# Nanobody changes on the helical face of FliS

The nanobody covers a helical surface of FliS, a flagellar secretion chaperone from Bacillota, where a hydrophobic patch lies beside a run of acidic side chains. All structures and outcomes here are computed predictions, not measurements.

Target sequence: MSMNANAYKQTYNNAQVMTAPPGELTLMLYNGAIKFLKLAINAMKAKQIEETNKNIQRAQDVISELMCTLNMDVEISKNLMALYDFMNRHLLQANIKKDPALVTEVLDLVEDLRNTWVEVIKVNRSQSAQVANGLA

Starting nanobody: EVQLVESGGGLVKPGGSLRLSCAASGFTFSEYAMFWFRQAPGKEREFVSAISTKDRTGYADSVKGRFTISRDNAKNSLYLQMNSLRAEDTAVYYCVTMLVDGGDPVMYWGQGTLVTVSS

Predicted structure:
Amino acid sequence: MSMNANAYKQTYNNAQVMTAPPGELTLMLYNGAIKFLKLAINAMKAKQIEETNKNIQRAQDVISELMCTLNMDVEISKNLMALYDFMNRHLLQANIKKDPALVTEVLDLVEDLRNTWVEVIKVNRSQSAQVANGLA
Amino acid sequence: EVQLVESGGGLVKPGGSLRLSCAASGFTFSEYAMFWFRQAPGKEREFVSAISTKDRTGYADSVKGRFTISRDNAKNSLYLQMNSLRAEDTAVYYCVTMLVDGGDPVMYWGQGTLVTVSS
């Protein structure tokens, strides 16, 4: 059973009905998580407990938003859900221990996964430029 | 064609050790994070370990301190050294990566290798 047509109207999936291509929205979320993870690392090193809590929670909120965009009828979404769930659990432990090394472990993974979405954006922009220029 | 082929699973007593390997082909191995997931009978798949392109590692709490992930980019190989094995580590272990295929993100999985920890 496919839920793709319904998801196009309500989430950040591969929908032409969104105001931006789904890959660009996903990339923006990854970049937001990366920003807050880096701020959390800096706050931890400066021993700023409230700023650490704030930025870890913001990163977790962004990862939770990624989880909410997933169509659970699609196999890749089940796998991404497990990975995002790990990330949020790991960030909880990092915040309890105030351990920047644990945050860095999540940061590096998010950056590597973001690179996949950069590739998606490049493909989508090439297809859009060909359509806009009338080239086929 | 992307291929991920796990090996090294088997039967081991509690407290024992195993080393899993994953041979990768069909993509530029060094440019992607690599993951181990596992699935125990009757349970959903769960994250085990990750290694980034910068060789930084992450572990699920249940395995941290006992399992070690590593990669060899020259051999296109991913490894999982499993020490101090427990009955709850019994599962099929999967080598995993996320690539772009046809303009979409796709997670590729190996066939899995069975690890059984039993007295």

Each mutant is made from, and compared with, the reference: the best design so far, initially the starting nanobody. All changes are in the binder.

## p.Met107Ser

Met107 in CDR3 rests against target Ile76, Asn79 and Leu80. Is the serine mutant predicted to bind worse than the reference?

Result: Yes, worse. No reliable pose emerges; serine is probably too small and polar for this largely hydrophobic patch.

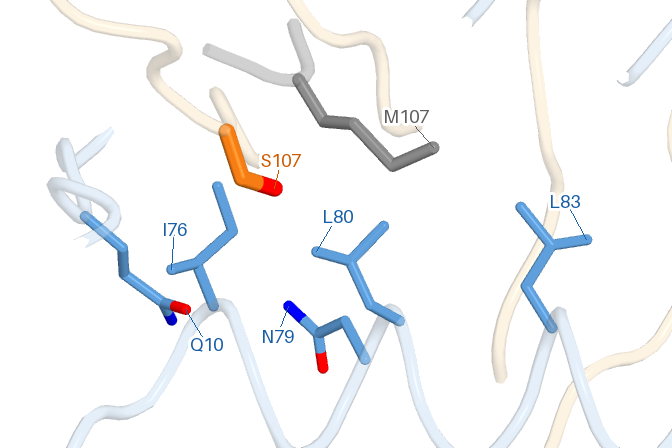
p.Met107Ser near target Ile76, Asn79 and Leu80, with the old side chain gray, the new one orange and target residues blue. Here and below, any dashes link polar atoms that lie close in one sampled model; a bond that most other predictions lack is treated as absent in the text.

## p.Gly103Asp

Gly103 in CDR3 grazes target Val120 and Val123. Should an aspartate mutant bind worse than the reference?

Result: Yes, it is predicted to bind far worse. Its placement is uncertain, but added negative charge may suit this acidic target surface poorly.

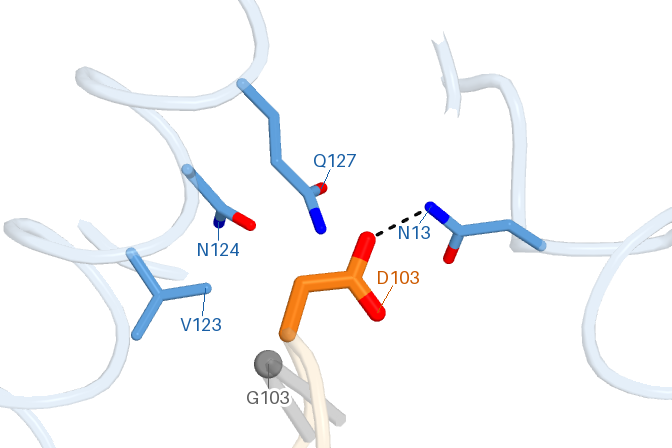
p.Gly103Asp near target Val123, Asn124 and Gln127.

## p.Thr53Asn

Thr53 in CDR2 lies against target Asp112, hydrogen-bonding through both backbone and side chain. Would asparagine be worth keeping?

Result: Not especially; predicted binding barely changes. Asparagine makes the same contacts, suggesting that either compact polar residue serves.

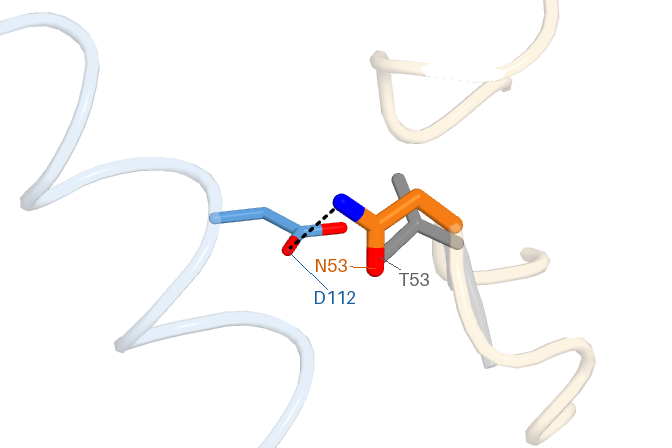
p.Thr53Asn beside target Asp112, with the old binder laid onto the new pose.

## p.Phe35Met

Phe35 in CDR1 contacts target Leu83 and Leu109. What is the expected outcome with methionine?

Result: Probably diminished binding. There is no dependable pose, though a flexible chain may cover the two leucines less well than a flat ring.

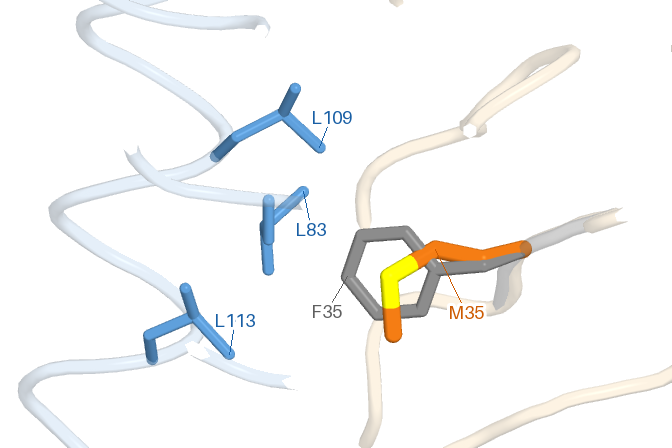
p.Phe35Met laid onto the earlier pose, near target Leu83 and Leu109.

## p.Ser52Asn

Ser52 in CDR2 sits against target Asp108. True or false: asparagine here changes binding very little.

Result: False; predicted binding deteriorates sharply. The mutant cannot be placed reliably, perhaps because the site lacks room for an amide.

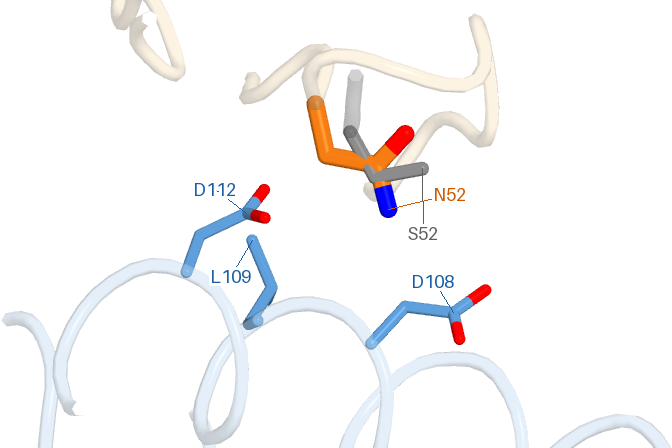
p.Ser52Asn near target Asp108, Leu109 and Asp112.

## p.Ser52Ile + p.Tyr59Leu

In CDR2, Ser52 meets target Asp108, while Tyr59 brushes target Phe86 and His90. Is the isoleucine and leucine pair harmful or helpful?

Result: Harmful, the prediction suggests. No trustworthy pose results. Crowding at position 52 is plausible, but either change could be responsible.

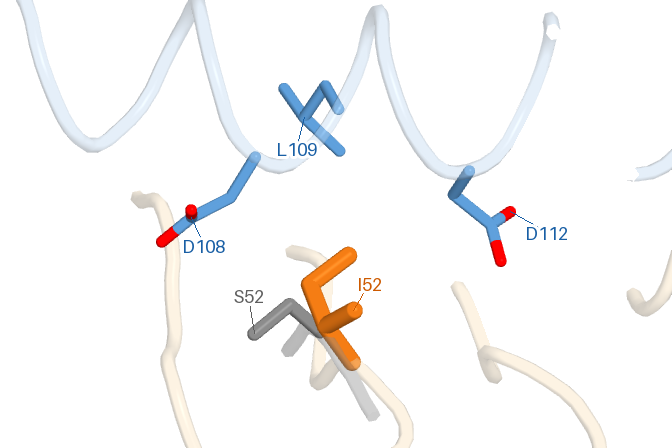
p.Ser52Ile near target Asp108, Leu109 and Asp112.

## p.Met107Phe

Binder Met107 touches target Ile76, Asn79 and Leu80. Is the phenylalanine mutant worse at binding than the reference?

Result: No, it is predicted to be better and becomes the reference. Phe107 keeps those contacts and reaches target Leu83, which the binder's framework Phe37 now also meets. The ring probably fills the hydrophobic patch more completely.

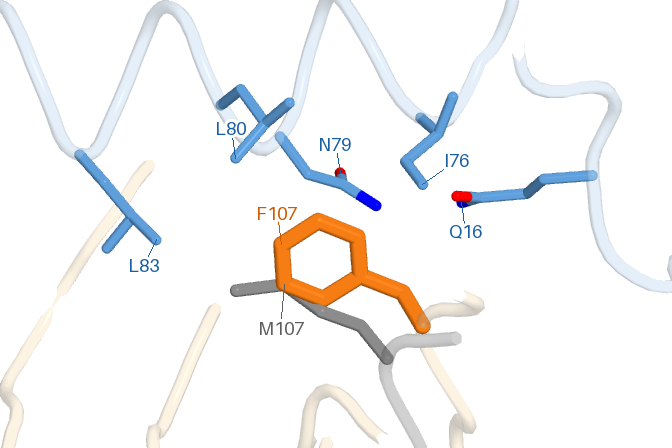
p.Met107Phe near target Ile76, Asn79, Leu80 and Leu83.

## p.Gly103Arg

Binder Gly103 skims target Val120, Val123 and Asn124. Should arginine here weaken binding?

Result: No, predicted binding is about the same, and glycine stays. Arg103 lies against target Asn124 and Gln127 and hydrogen-bonds to both. Such bonds may gain little over bonds to water.

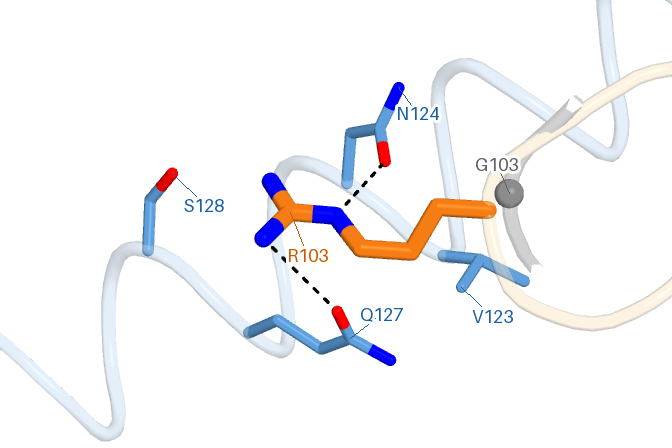
p.Gly103Arg near target Val123, Asn124 and Gln127.

## p.Ile51Leu + p.Gly102Glu

Ile51 in CDR2 has no consistent target contact, and Gly102 in CDR3 just reaches target Gln127. Would leucine and glutamate be worth keeping?

Result: No, predicted binding declines. Leu51 also lacks a steady partner, and Glu102 only brushes target Val123 and Gln127. These contacts do not explain the loss.

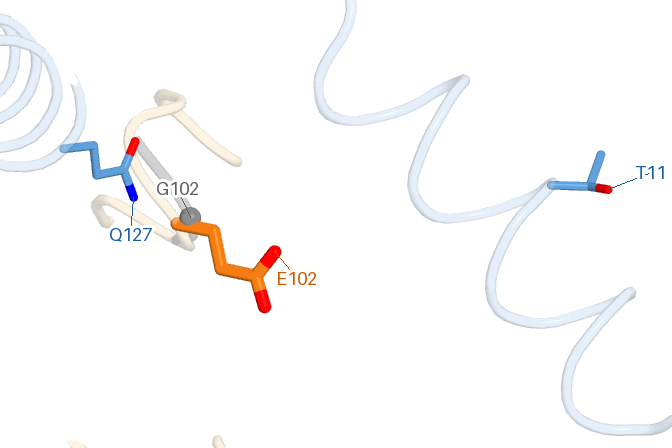
p.Gly102Glu near target Thr11 and Gln127.

## p.Lys54Ser + p.Gly103Leu

Lys54 in CDR2 touches target Asp108 and forms a salt bridge with Glu111; binder Gly103 grazes target Val120, Val123 and Asn124. What is expected with serine and leucine?

Result: Probably much weaker binding. Ser54 trades the salt bridge for a hydrogen bond to target Asp108, and Leu103 meets target Val123, Asn124 and Gln127. Lost charge pairing or glycine flexibility might matter, but neither change is isolated.

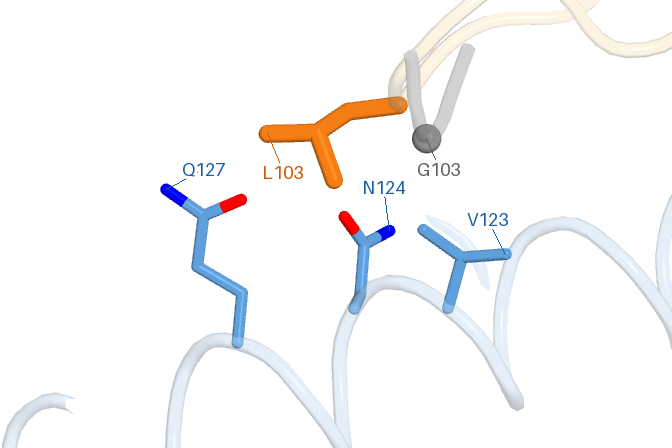
p.Gly103Leu near target Val123, Asn124 and Gln127.

## p.Ser52Val

Binder Ser52 rests on target Asp108. True or false: valine makes little difference to binding.

Result: False; predicted binding deteriorates. Val52 touches target Asp108 and Leu109, and binder Lys64 gains a salt bridge to target Glu105. However, binder Tyr32, Ala50 and Val100 lose interactions with target Glu119, Leu109 and Thr116, respectively. Together with the asparagine and isoleucine mutants, this suggests that extra bulk disturbs the fit.

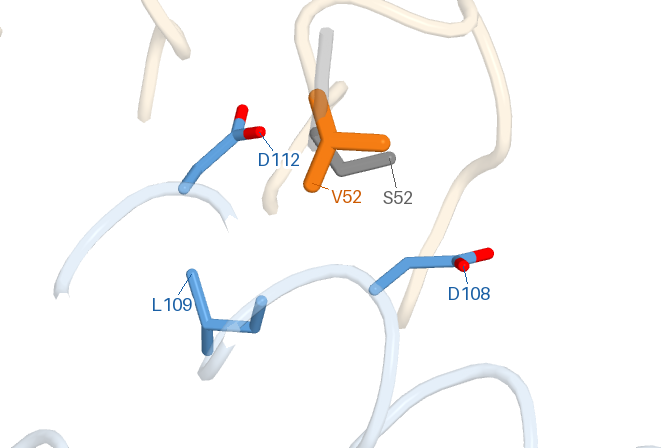
p.Ser52Val near target Asp108, Leu109 and Asp112.

## p.Met98Leu + p.Asp104Glu

In CDR3, Met98 contacts target Leu113 and Thr116, and Asp104 contacts target Thr11. Are leucine and glutamate here harmful or helpful?

Result: Helpful, by prediction, and both enter the reference. Leu98 retains target Thr116, while Glu104 only skims target Val120. The contacts do not explain the gain, and neither change can be credited alone.

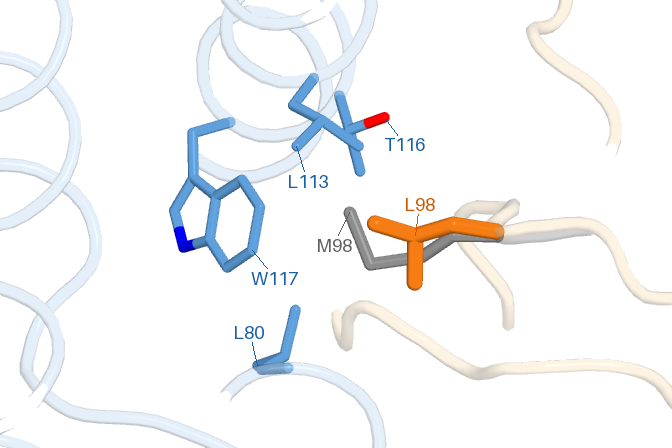
p.Met98Leu near target Leu113, Thr116 and Trp117.

## p.Thr53Arg + p.Thr57Lys

In CDR2, Thr53 hydrogen-bonds to target Asp112, and Thr57 lightly touches target Glu105. Is the mutant with arginine and lysine worse than the reference?

Result: Yes, its predicted binding is far worse. Arg53 keeps the backbone bond to Asp112 but swaps the side-chain hydrogen bond for a salt bridge; Lys57 still scarcely reaches Glu105. Complementary charge apparently does not ensure a good fit.

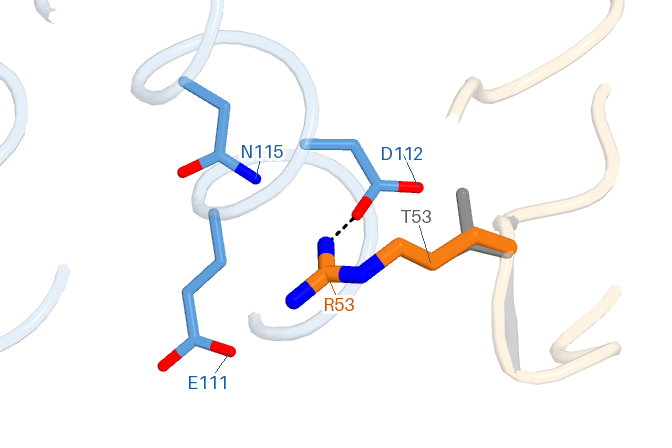
p.Thr53Arg near target Glu111, Asp112 and Asn115.

## p.Lys54Gly

Binder Lys54 now forms salt bridges with target Asp108 and Glu111. Should a glycine mutant bind worse?

Result: No, it is expected to bind about the same, and lysine stays. Gly54 has no lasting target contact, so those bridges seem to contribute little overall. Their loss alone is unlikely to explain p.Lys54Ser + p.Gly103Leu.

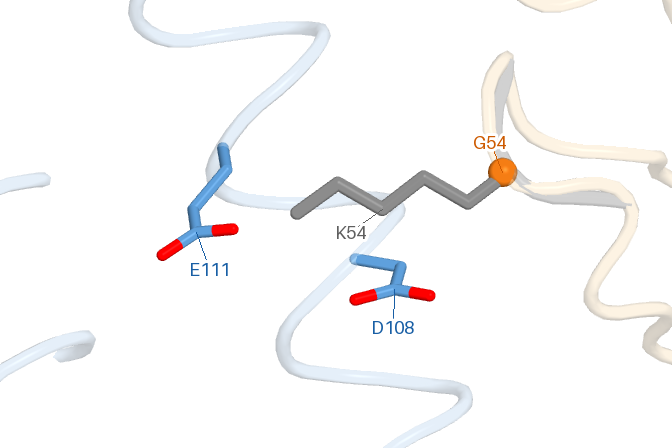
p.Lys54Gly near target Asp108 and Glu111.

## p.Thr53Tyr

Binder Thr53 holds target Asp112 through hydrogen bonds. Would tyrosine be worth adopting?

Result: No, predicted binding declines steeply, with no credible pose. Tyrosine also has a hydroxyl, but its ring probably carries it too far out for this site.

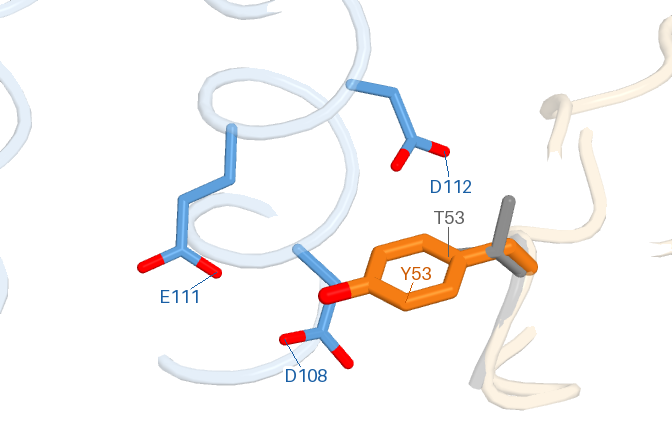
p.Thr53Tyr near target Asp108, Glu111 and Asp112.

## p.Thr53Arg

Binder Thr53, the hydrogen-bond partner of target Asp112, becomes arginine with no other change. What is the expected outcome?

Result: Probably diminished binding. The backbone bond and salt bridge to Asp112 appear again, but a long side chain seems to fit less well than a compact one. The loss is smaller than with p.Thr57Lys included, implying that the lysine adds harm in that pair.

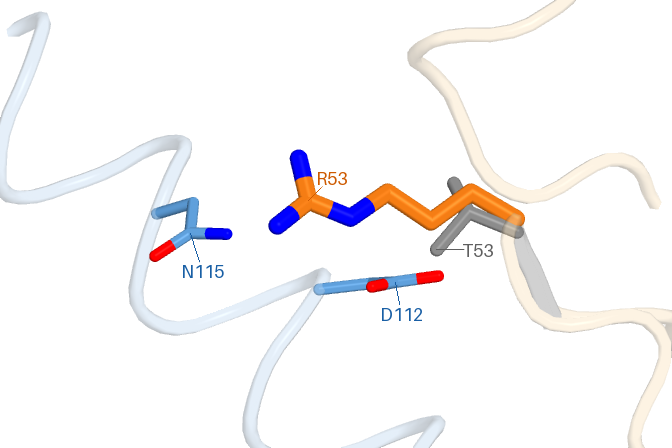
p.Thr53Arg near target Asp112 and Asn115.

## p.Leu98Met + p.Phe107Met

Binder Leu98 touches target Thr116, and binder Phe107 covers target Ile76, Asn79, Leu80 and Leu83. True or false: returning both to methionine changes binding very little.

Result: False; predicted binding deteriorates greatly. Met98 regains target Leu113, but Met107 loses target Leu83, the pose shifts, and binder Phe37 leaves target Ala82. Losing the ring probably contributes, since p.Met107Phe is favorable by itself.

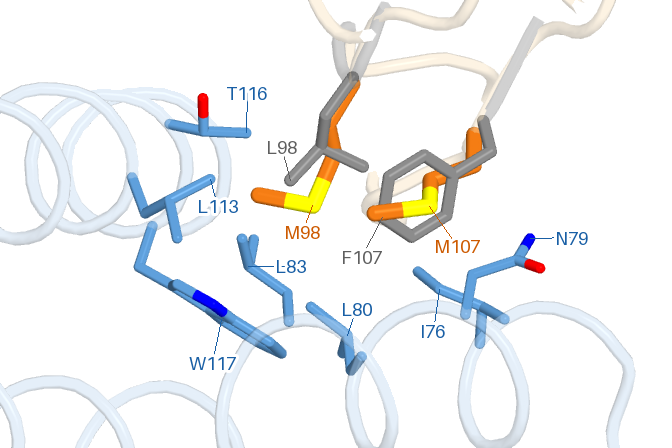
p.Leu98Met + p.Phe107Met near target Leu80, Leu83, Leu113 and Thr116.

## p.Arg56Ser

Arg56 in CDR2 lies along target Thr104, Glu105 and Asp108, forming a salt bridge with the last. Is serine harmful or helpful?

Result: Helpful, according to the prediction, and the change is kept. Ser56 still touches Glu105 and Asp108 and hydrogen-bonds to Asp108. A short donor may settle against this helix more easily than a long, flexible arginine.

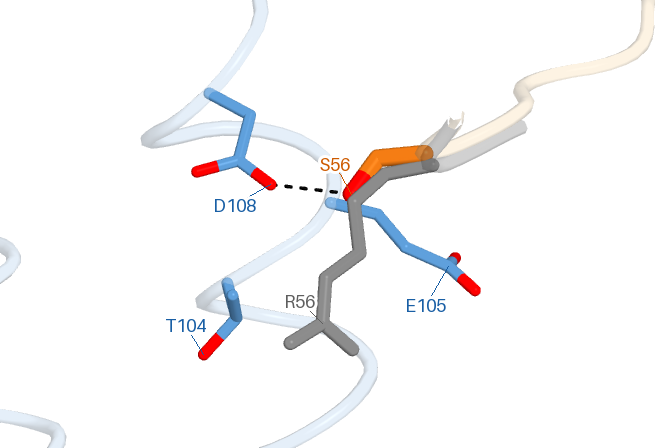
p.Arg56Ser near target Thr104, Glu105 and Asp108.

## What FliS wants from a binder

The best design carries p.Arg56Ser + p.Met98Leu + p.Asp104Glu + p.Met107Phe and is predicted to bind far better than the start.

Final sequence: EVQLVESGGGLVKPGGSLRLSCAASGFTFSEYAMFWFRQAPGKEREFVSAISTKDSTGYADSVKGRFTISRDNAKNSLYLQMNSLRAEDTAVYYCVTLLVDGGEPVFYWGQGTLVTVSS

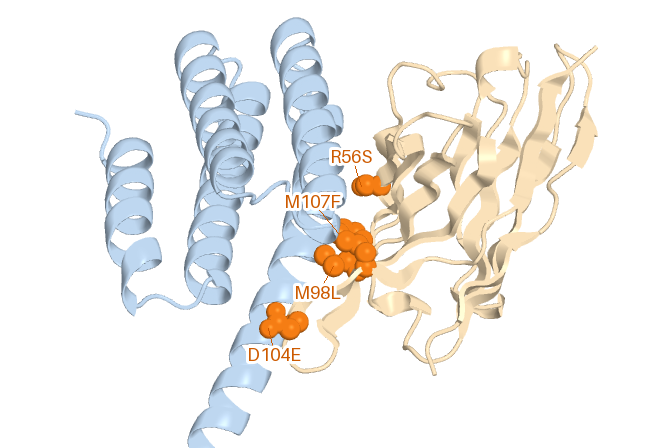
The final complex, with the target pale blue, the binder pale orange and side chains that differ from the start as orange spheres.

The predictions favor aromatic cover for the hydrophobic patch. Phenylalanine outranks methionine at binder positions 35 and 107, joining framework Phe37 and Phe47 around target Leu83. Binder Leu98, Val100 and Pro105 extend the nonpolar contact across target Thr116, Trp117 and Val120, although the gain with Leu98 comes jointly with Glu104.

Along target Asp108 and Asp112, the predictions favor compact polar residues in CDR2: serine at 52 and 56, and threonine or asparagine at 53. Salt bridges there appear less valuable than fit, and binder Lys54 can give way to glycine with little effect. The changes to avoid are extra bulk at binder position 52, long or aromatic side chains at 53, aspartate at 103 and a small polar residue at 107.